# Editing an antibody against an AbiEii/AbiGii family toxin

The target is a nucleotidyl transferase of the AbiEii/AbiGii toxin family from Streptomycetaceae, possibly just one domain of the protein. Its site is mostly helical, with acidic side chains surrounding exposed hydrophobic ones.

Target sequence: MIGTKVRALADRGTVRDLIDVQAASRHRSTADLESLGRRRAQDEFSLEDLRDRLIGADWYEDEDYTAYGLTSRQIEELKAWALEWAEDLGARIHDENA

The starting binder is an antibody Fv: VH: EVQLVESGGGLVKPGGSLRLSCAASGYTDDRYYLHWVRQAPGKGLEWIGYILEFLDYPHYNEKFKTRFTISVDKAKNSAYLQMNSLRAEDTAVYYCTRSTLRNKFMAYWGQGTLVTVSS VL: DIQMTQSPSSLSASVGDRVTITCRASEDISKRVAWYQQKPGKVPKLLIYDASTLQTGVPSRFSGTGSGTDYTLTISSLQPEDVATYFCQQYRIPPLTFGQGTKLEIK

Modelled complex:
Amino acid sequence: MIGTKVRALADRGTVRDLIDVQAASRHRSTADLESLGRRRAQDEFSLEDLRDRLIGADWYEDEDYTAYGLTSRQIEELKAWALEWAEDLGARIHDENA
Amino acid sequence: EVQLVESGGGLVKPGGSLRLSCAASGYTDDRYYLHWVRQAPGKGLEWIGYILEFLDYPHYNEKFKTRFTISVDKAKNSAYLQMNSLRAEDTAVYYCTRSTLRNKFMAYWGQGTLVTVSS
Amino acid sequence: DIQMTQSPSSLSASVGDRVTITCRASEDISKRVAWYQQKPGKVPKLLIYDASTLQTGVPSRFSGTGSGTDYTLTISSLQPEDVATYFCQQYRIPPLTFGQGTKLEIK
Repeated sequence: MIGTKVRALADRGTVRDLIDVQAASRHRSTADLESLGRRRAQDEFSLEDLRDRLIGADWYEDEDYTAYGLTSRQIEELKAWALEWAEDLGARIHDENA
Repeated sequence: EVQLVESGGGLVKPGGSLRLSCAASGYTDDRYYLHWVRQAPGKGLEWIGYILEFLDYPHYNEKFKTRFTISVDKAKNSAYLQMNSLRAEDTAVYYCTRSTLRNKFMAYWGQGTLVTVSS
Repeated sequence: DIQMTQSPSSLSASVGDRVTITCRASEDISKRVAWYQQKPGKVPKLLIYDASTLQTGVPSRFSGTGSGTDYTLTISSLQPEDVATYFCQQYRIPPLTFGQGTKLEIK
């Protein structure tokens, strides 16, 4: 279930969680992923925590990703995907708090 | 090439507030971490937090998270450290430093700005 | 949080001595450690990163080694200008943390 994977990413932010959500997100908007994660978690899901975990992708080393079989190109794509989501997410966090 | 200049330090009474600035120049990469680090007189170095400039999103050492706020003004190539509810133990030289997405170590340091919290 | 424990806190050595400073992390930091030199009245200066890579312009008498939780900075032949406080720092996982410093003096 995609919502469960988004919740795991927000709660833990491991390399596996990042890989799983990226794979599951192929045809969904980031707003849809956020909504699906919120439905699974309701009162403990935080967009701020999700943004922290997405930025955390940049703090893992290449070796942490190659352990799961990712190539250098796939690592760059995953990190770019995560940071782009974190940037998009910042606007929604701001709008919700306004 | 890369230069960081802190400013805004000074004398402030306990309970007061102060905003420090870090002006950056000479860089050709807009994707970097800007960190704040402090050093009390005669003491070691303590990491306060970073901001990933292009996201305007800070991350804090939990110790400071309730009293300190890191922000950025991309138009001015500047970052800020807002310090509230200051205490005597916050007396320190405050540095801004820079690391890149690829290289998380701190190769570039400003000269520091002194904050003194005293009655 | 990853705690960095540095030893000794201070040491005194003669010019020409081999000096060793150690840093222990509370968990594996996968060589994501930097060493900084801070001369009196100056700002910290990066010496070594990724445990063993010498920063450009740093004299070759400085070297670093280690893995896992245990890391070492070595000065192979102490010079008078090496009087400083030395800090290790881990940058594997925020919060970024520093050792408490080692003050090095000449006898």

Binder residues carry the prefix H: for the heavy chain or L: for the light, numbered sequentially along each chain; unprefixed residues are the target's. Every structure and binding outcome here is computed, and none is measured. Each mutant is made from, and compared with, the best design so far, called the incumbent.

## Asparagine in place of H:Tyr33, tryptophan in place of H:Tyr57, methionine in place of H:Leu101, arginine in place of L:Pro94

Are these edits harmful or helpful to the complex? Harmful, by prediction. In the incumbent, H:Tyr33 in CDR-H1 hydrogen-bonds to Asp58 and Trp59, and L:Pro94 in CDR-L3 rests against that tryptophan. H:Tyr57 in CDR-H2 lies along Arg51, Asp52 and Ile55, while H:Leu101 in CDR-H3 meets Asp58 and Leu83. The mutant has no reliable pose, and with so much disturbed, no single edit can be blamed.

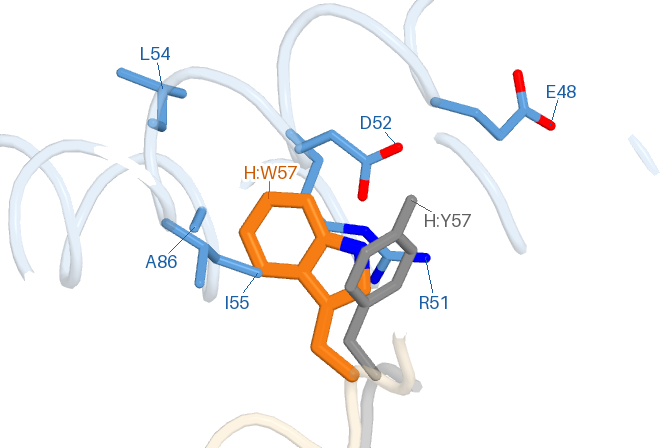
Tryptophan in place of H:Tyr57, overlaid on the earlier pose near Arg51, Asp52 and Ile55, with the old side chain gray, the new one orange and target residues blue. In every panel, a dashed line is a polar contact in that particular model; only those that persist from model to model count as bonds in the text.

## Leucine in place of H:Met106

What is the expected effect on binding? Essentially none, so the incumbent stays. Neither hydrophobic side chain at this CDR-H3 position keeps contact with the target. Elsewhere, H:Tyr33 settles against Asp58 and H:Arg102 gains a salt bridge to Glu76, without a predicted benefit.

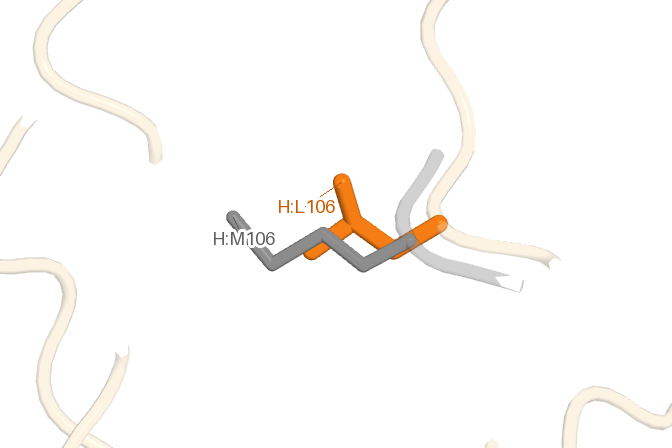
Leucine in place of H:Met106, with no target residue close enough to show.

## Threonine in place of H:Leu55, isoleucine in place of H:Leu101, methionine in place of L:Arg32

Would this mutant bind worse or better? Worse, the prediction says, and it cannot be placed confidently. H:Leu55 in CDR-H2 ordinarily covers Ile55, Ala86 and Glu87, and L:Arg32 in CDR-L1 forms a salt bridge with Glu61. Threonine offers less hydrophobic surface, methionine has no charge, and isoleucine moves the branch point at H:101. Any of these could contribute.

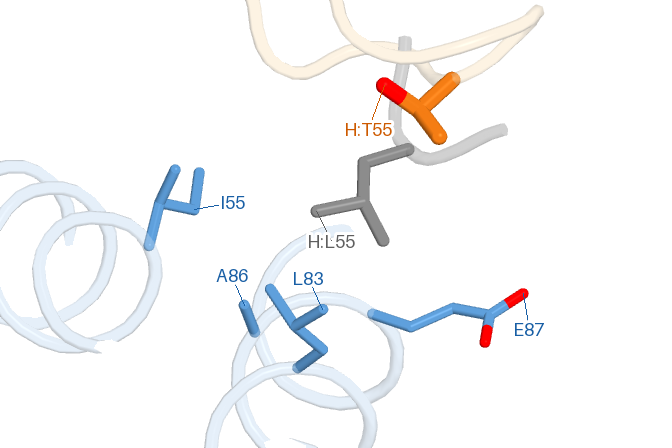
Threonine in place of H:Leu55, overlaid on the earlier pose beside Ile55, Ala86 and Glu87.

## Valine in place of H:Leu55, isoleucine in place of H:Tyr57, phenylalanine in place of H:Leu101

Could these edits strengthen binding? No, they are predicted to weaken it, and no dependable pose emerges. Valine has less reach than leucine, isoleucine cannot reproduce the hydrogen bond from H:Tyr57 to Asp52, and phenylalanine adds bulk near Asp58 and Leu83. All are hydrophobic, which suggests that hydrophobicity alone is not enough.

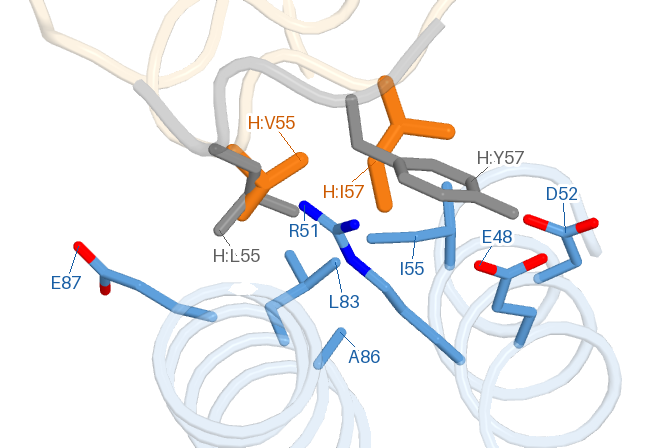
Valine in place of H:Leu55 and isoleucine in place of H:Tyr57, near Asp52, Ile55 and Ala86.

## Arginine in place of H:Tyr33, tyrosine in place of H:Phe54, leucine in place of H:Tyr57, proline in place of H:Leu101

Is this a neutral change for binding? No, it is predicted to be detrimental. Both hydrogen-bonding tyrosines go, proline constrains the CDR-H3 backbone, and the CDR-H2 ring that lies against Leu83 and Glu87 gains a hydroxyl. The resulting pose is too uncertain to separate these effects.

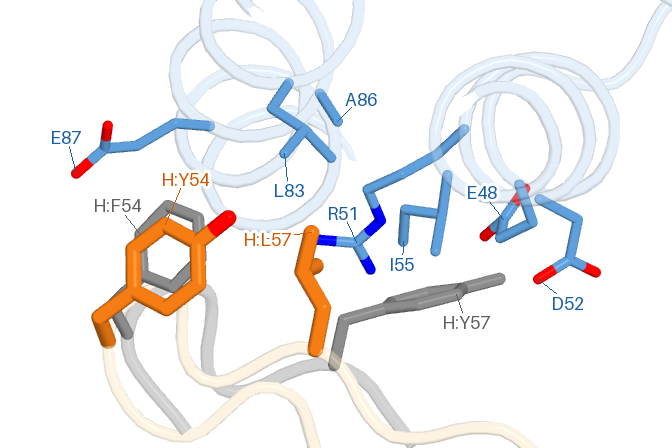
Leucine in place of H:Tyr57 and tyrosine in place of H:Phe54, overlaid on the earlier pose near Asp52, Ile55, Leu83 and Glu87.

## Arginine in place of H:Leu52, isoleucine in place of H:Phe54, lysine in place of H:Tyr57, asparagine in place of L:Tyr91

Is this mutant an improvement over the incumbent? No, it is a predicted step backward, with no convincing pose. H:Leu52 in CDR-H2 only grazes Ile55 and Leu83, as L:Tyr91 in CDR-L3 does Trp59. Positive charges might seem suited to an acidic target, but these arrive beside hydrophobic residues, while the rings at H:54 and H:57 also disappear.

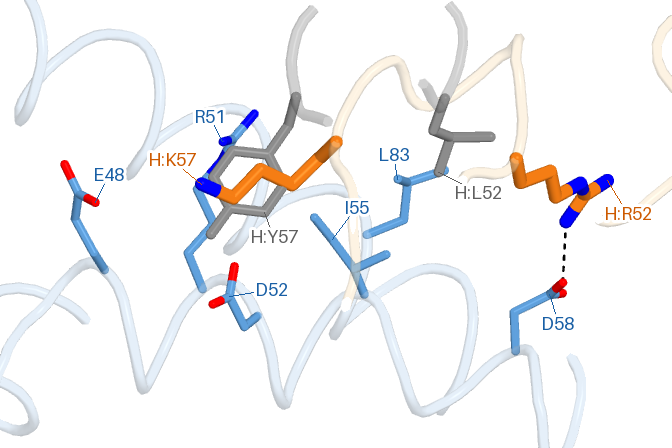
Lysine in place of H:Tyr57 and arginine in place of H:Leu52, near Asp52, Ile55, Asp58 and Leu83.

## Tyrosine in place of H:Phe54

Is this edit alone harmful or helpful? Helpful, by prediction, and the mutant becomes the incumbent. Yet tyrosine only brushes Leu83 and Glu87, where phenylalanine sat firmly, and H:Leu55 loses its contact with Ala86. These contacts do not explain the gain. The result does show that an edit from an unfavorable combination can be useful on its own.

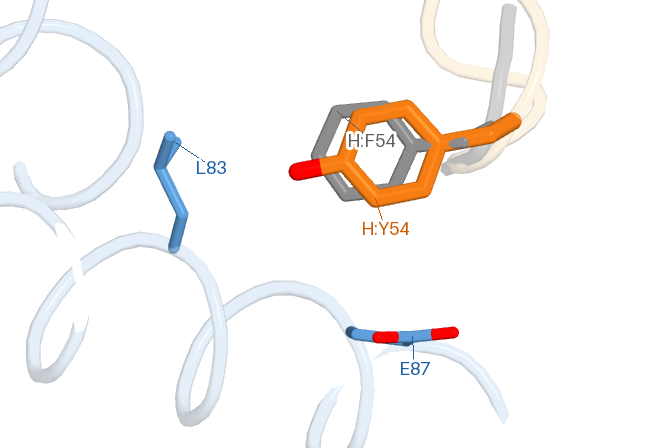
Tyrosine in place of H:Phe54, beside Leu83 and Glu87.

## Phenylalanine in place of H:Tyr50, lysine in place of H:Leu55, tyrosine in place of L:Arg32, threonine in place of L:Arg92

What should these edits do to binding? They are expected to diminish it greatly, and the pose becomes unreliable. In this incumbent, H:Tyr50 in CDR-H2 hydrogen-bonds to Trp59, while L:Arg32 and L:Arg92 form salt bridges with Glu61 and Asp64, respectively. The mutant gives up that tyrosine's hydroxyl and both charges, and brings a charged lysine next to hydrophobic Ile55. Each is a plausible cost.

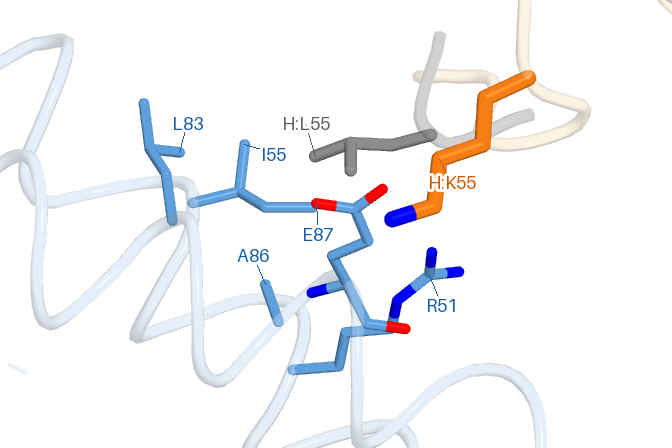
Lysine in place of H:Leu55, overlaid on the earlier pose near Arg51, Ile55 and Glu87.

## Glutamine in place of H:Tyr50, lysine in place of L:Tyr91, asparagine in place of L:Leu96

Would binding be worse or better? Far worse, as modeled, with no trustworthy placement. All three original residues border Trp59: H:Tyr50 and the CDR-L3 residue L:Leu96 press against it, and L:Tyr91 touches it lightly. Making them all strongly polar probably spoils the shelter around its indole ring.

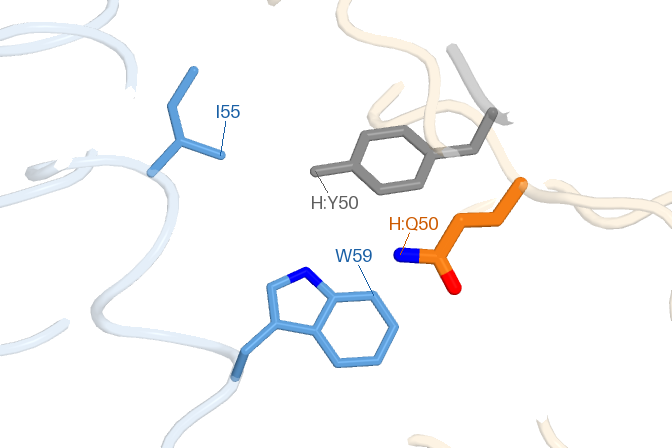
Glutamine in place of H:Tyr50, near Ile55 and Trp59.

## Aspartate in place of H:Asn103, leucine in place of H:Met106, valine in place of L:Ile93, threonine in place of L:Pro95

Could these edits boost binding? Yes, they are predicted to, and all four pass into the new incumbent. None of these CDR-H3 and CDR-L3 positions holds a steady target contact before or after, so contacts offer no explanation. An effect on loop shape is possible. Leucine at H:106 is roughly neutral alone in the starting design, but that does not identify which edit helps here.

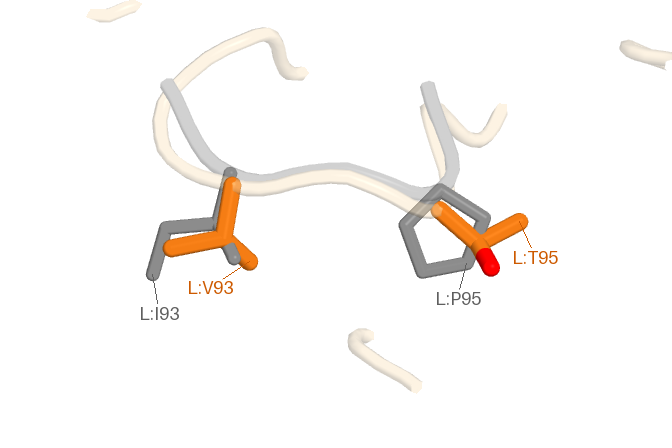
Valine in place of L:Ile93 and threonine in place of L:Pro95, with no target residue within drawing range.

## Tyrosine in place of H:Leu52

Is this edit neutral for binding? No, it is predicted to be severely detrimental. Leucine merely skims Ile55, yet with tyrosine no confident arrangement is found. The larger ring may crowd the interface or distort CDR-H2. A light contact does not necessarily mean there is room to spare.

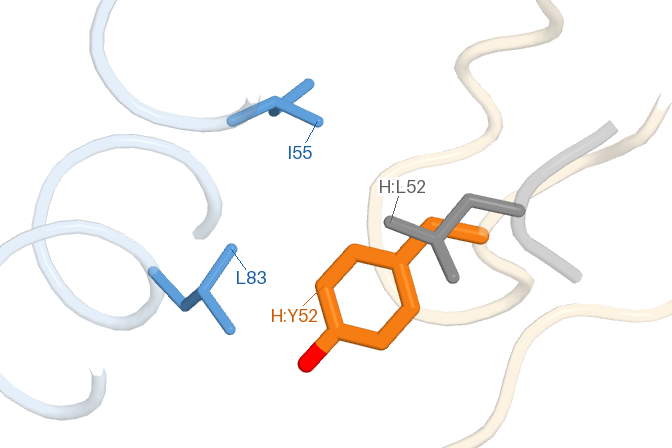
Tyrosine in place of H:Leu52, near Ile55 and Leu83.

## Asparagine in place of H:Tyr33, leucine in place of H:Tyr57, phenylalanine in place of H:Leu101

Does this mutant improve on the incumbent? No, it is a large predicted step backward, without a secure pose. Asparagine lacks the ring that H:Tyr33 sets against Trp59, leucine's side chain cannot hydrogen-bond to Asp52, and phenylalanine may crowd Asp58. Their individual costs remain unknown.

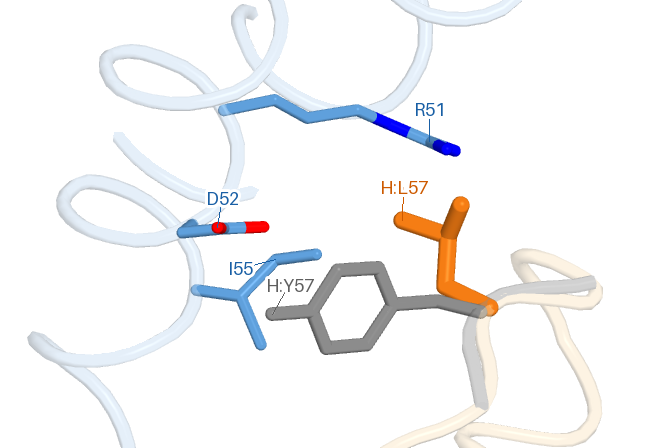
Leucine in place of H:Tyr57, overlaid on the earlier pose beside Arg51, Asp52 and Ile55.

## Arginine in place of H:Tyr54, phenylalanine in place of H:Leu55, tryptophan in place of H:Tyr57, glycine in place of H:Arg102

Do these edits harm or help the complex? They are predicted to harm it badly, leaving its geometry unresolved. The incumbent's H:Leu55 and H:Tyr57 both fit against Ile55, where larger rings may compete for space. Arginine at H:54 brings charge near Leu83 and Glu87, while glycine in CDR-H3 removes the side chain that pairs H:Arg102 with Glu76.

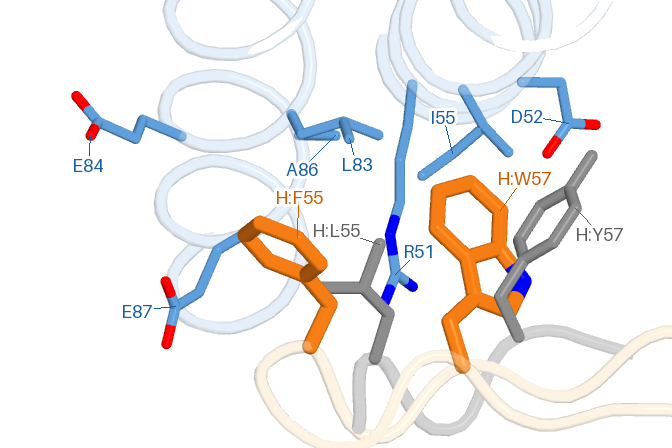
Phenylalanine in place of H:Leu55 and tryptophan in place of H:Tyr57, near Asp52, Ile55, Ala86 and Glu87.

## Glutamate in place of H:Tyr33

What effect on binding is expected? A large loss, with no well-defined pose. Tyrosine hydrogen-bonds to Asp58 and Trp59 and lays its ring against the latter. Glutamate supplies neither a ring nor, ordinarily, a side-chain hydrogen-bond donor, and its negative charge may also repel Asp58.

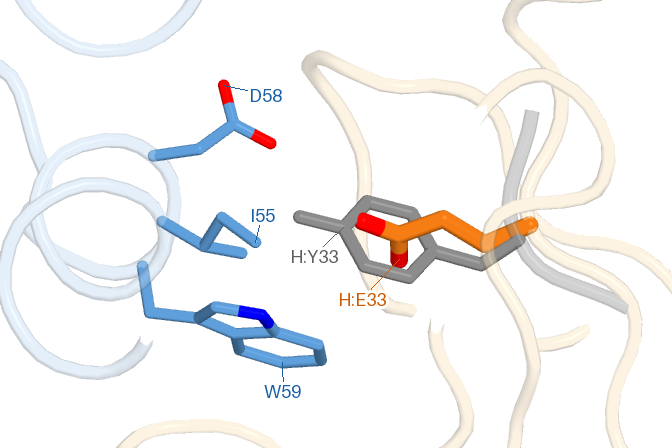
Glutamate in place of H:Tyr33, overlaid on the earlier pose near Ile55, Asp58 and Trp59.

## Leucine in place of H:Tyr33

Would an uncharged replacement make binding worse or better? Far worse, by prediction, and again the placement is uncertain. Leucine cannot repel Asp58 by charge, so repulsion cannot account for both results. More likely the position needs what both replacements lack: tyrosine's flat ring, its hydroxyl, or the two together.

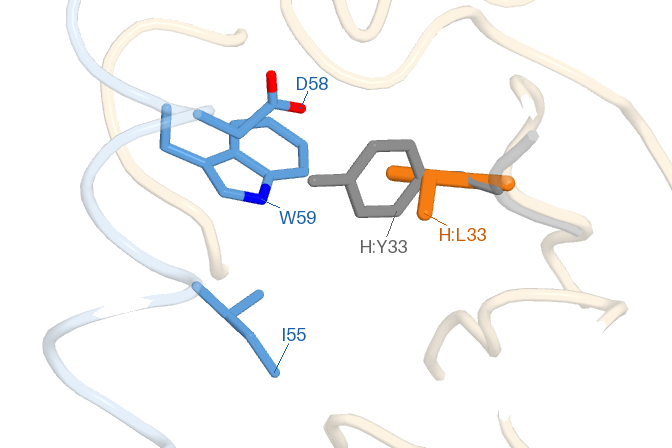
Leucine in place of H:Tyr33, overlaid on the earlier pose beside Ile55, Asp58 and Trp59.

## Phenylalanine in place of H:Tyr33, asparagine in place of H:Tyr57, valine in place of H:Leu101, leucine in place of L:Arg92

Could this combination strengthen binding? No, it likely reduces it sharply, and no credible pose is predicted. Phenylalanine keeps the ring at H:33 without the hydroxyl. However, the mutant also shortens the side chains facing Asp52, Ile55 and Asp58 and removes the charge paired with Asp64, so it does not isolate the hydroxyl's importance.

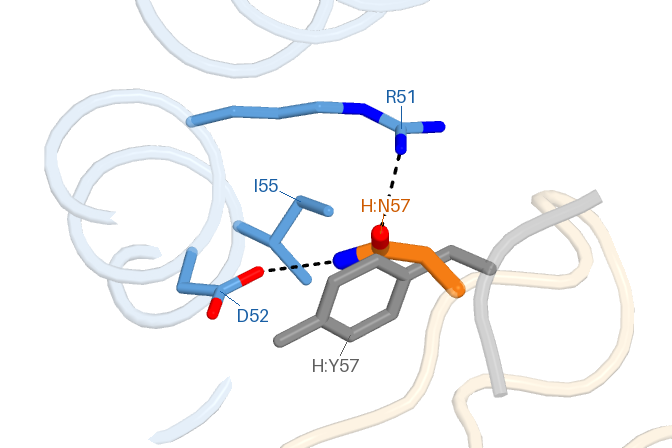
Asparagine in place of H:Tyr57, near Arg51, Asp52 and Ile55.

## Lysine in place of H:Glu53, phenylalanine in place of H:Tyr54, serine in place of L:Leu96

Is this change neutral for binding? No, it is predicted to be beneficial, and the mutant becomes the incumbent. The restored phenylalanine sits firmly against Leu83 and Glu87, while H:Leu55 regains Ala86 and H:Leu101 regains Leu83. Serine gives up the contact L:Leu96 made with Trp59. Position H:53 in CDR-H2 has no lasting target contact either way, though its charge reversal may suit the acidic surface. Since tyrosine at H:54 is favored earlier as a lone edit, the reversion cannot simply be given the credit.

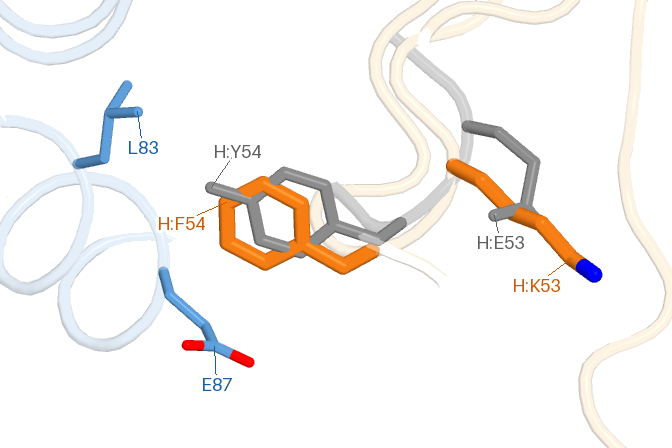
Phenylalanine in place of H:Tyr54 and lysine in place of H:Glu53, with Leu83 and Glu87.

## What the target wants from a binder

This last mutant is the best overall, predicted to bind far better than the start, with moderate confidence in its interface. It carries H:Lys53, H:Asp103, H:Leu106, L:Val93, L:Thr95 and L:Ser96, none of which steadily touches the target, and has the original H:Phe54 back.

Final sequence: VH: EVQLVESGGGLVKPGGSLRLSCAASGYTDDRYYLHWVRQAPGKGLEWIGYILKFLDYPHYNEKFKTRFTISVDKAKNSAYLQMNSLRAEDTAVYYCTRSTLRDKFLAYWGQGTLVTVSS VL: DIQMTQSPSSLSASVGDRVTITCRASEDISKRVAWYQQKPGKVPKLLIYDASTLQTGVPSRFSGTGSGTDYTLTISSLQPEDVATYFCQQYRVPTSTFGQGTKLEIK

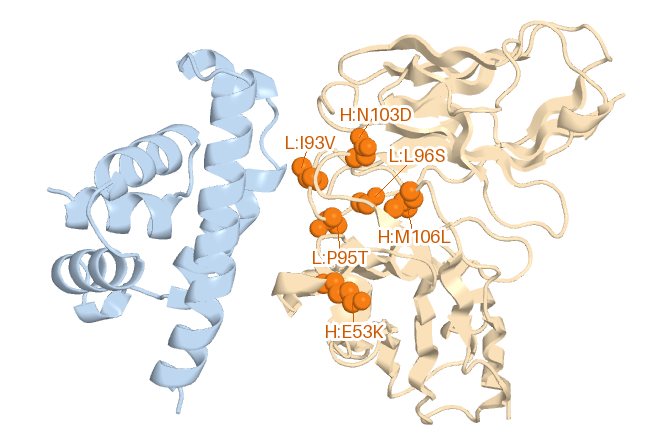
The final complex, with the target pale blue, the binder pale orange and side chains that differ from the start as orange spheres.

The predictions favor enclosing the target's Trp59 with H:Tyr33, H:Tyr50, H:Lys104 and L:Pro94. Tyrosine at H:33 has the clearest support, combining ring contact with hydrogen bonds to Asp58 and Trp59. Along the helices, they favor an aromatic ring at H:54 and leucine at H:101 against Leu83, leucine at H:55 against Ile55 and Ala86, and tyrosine at H:57 bonded to Asp52. The evidence for H:55, H:57 and H:101 comes only from combined edits.

Around this core, the favored design meets acids with positive side chains: H:Arg31 pairs with Glu87, H:Arg102 with Glu76, H:Lys104 with Asp58, and both L:Arg32 and L:Arg92 with Glu61.

The predictions argue against replacing H:Tyr33, putting a bulky ring at H:52, making the surroundings of Trp59 broadly polar, or changing several central contacts at once. They favor preserving that core and varying the loop positions beside it.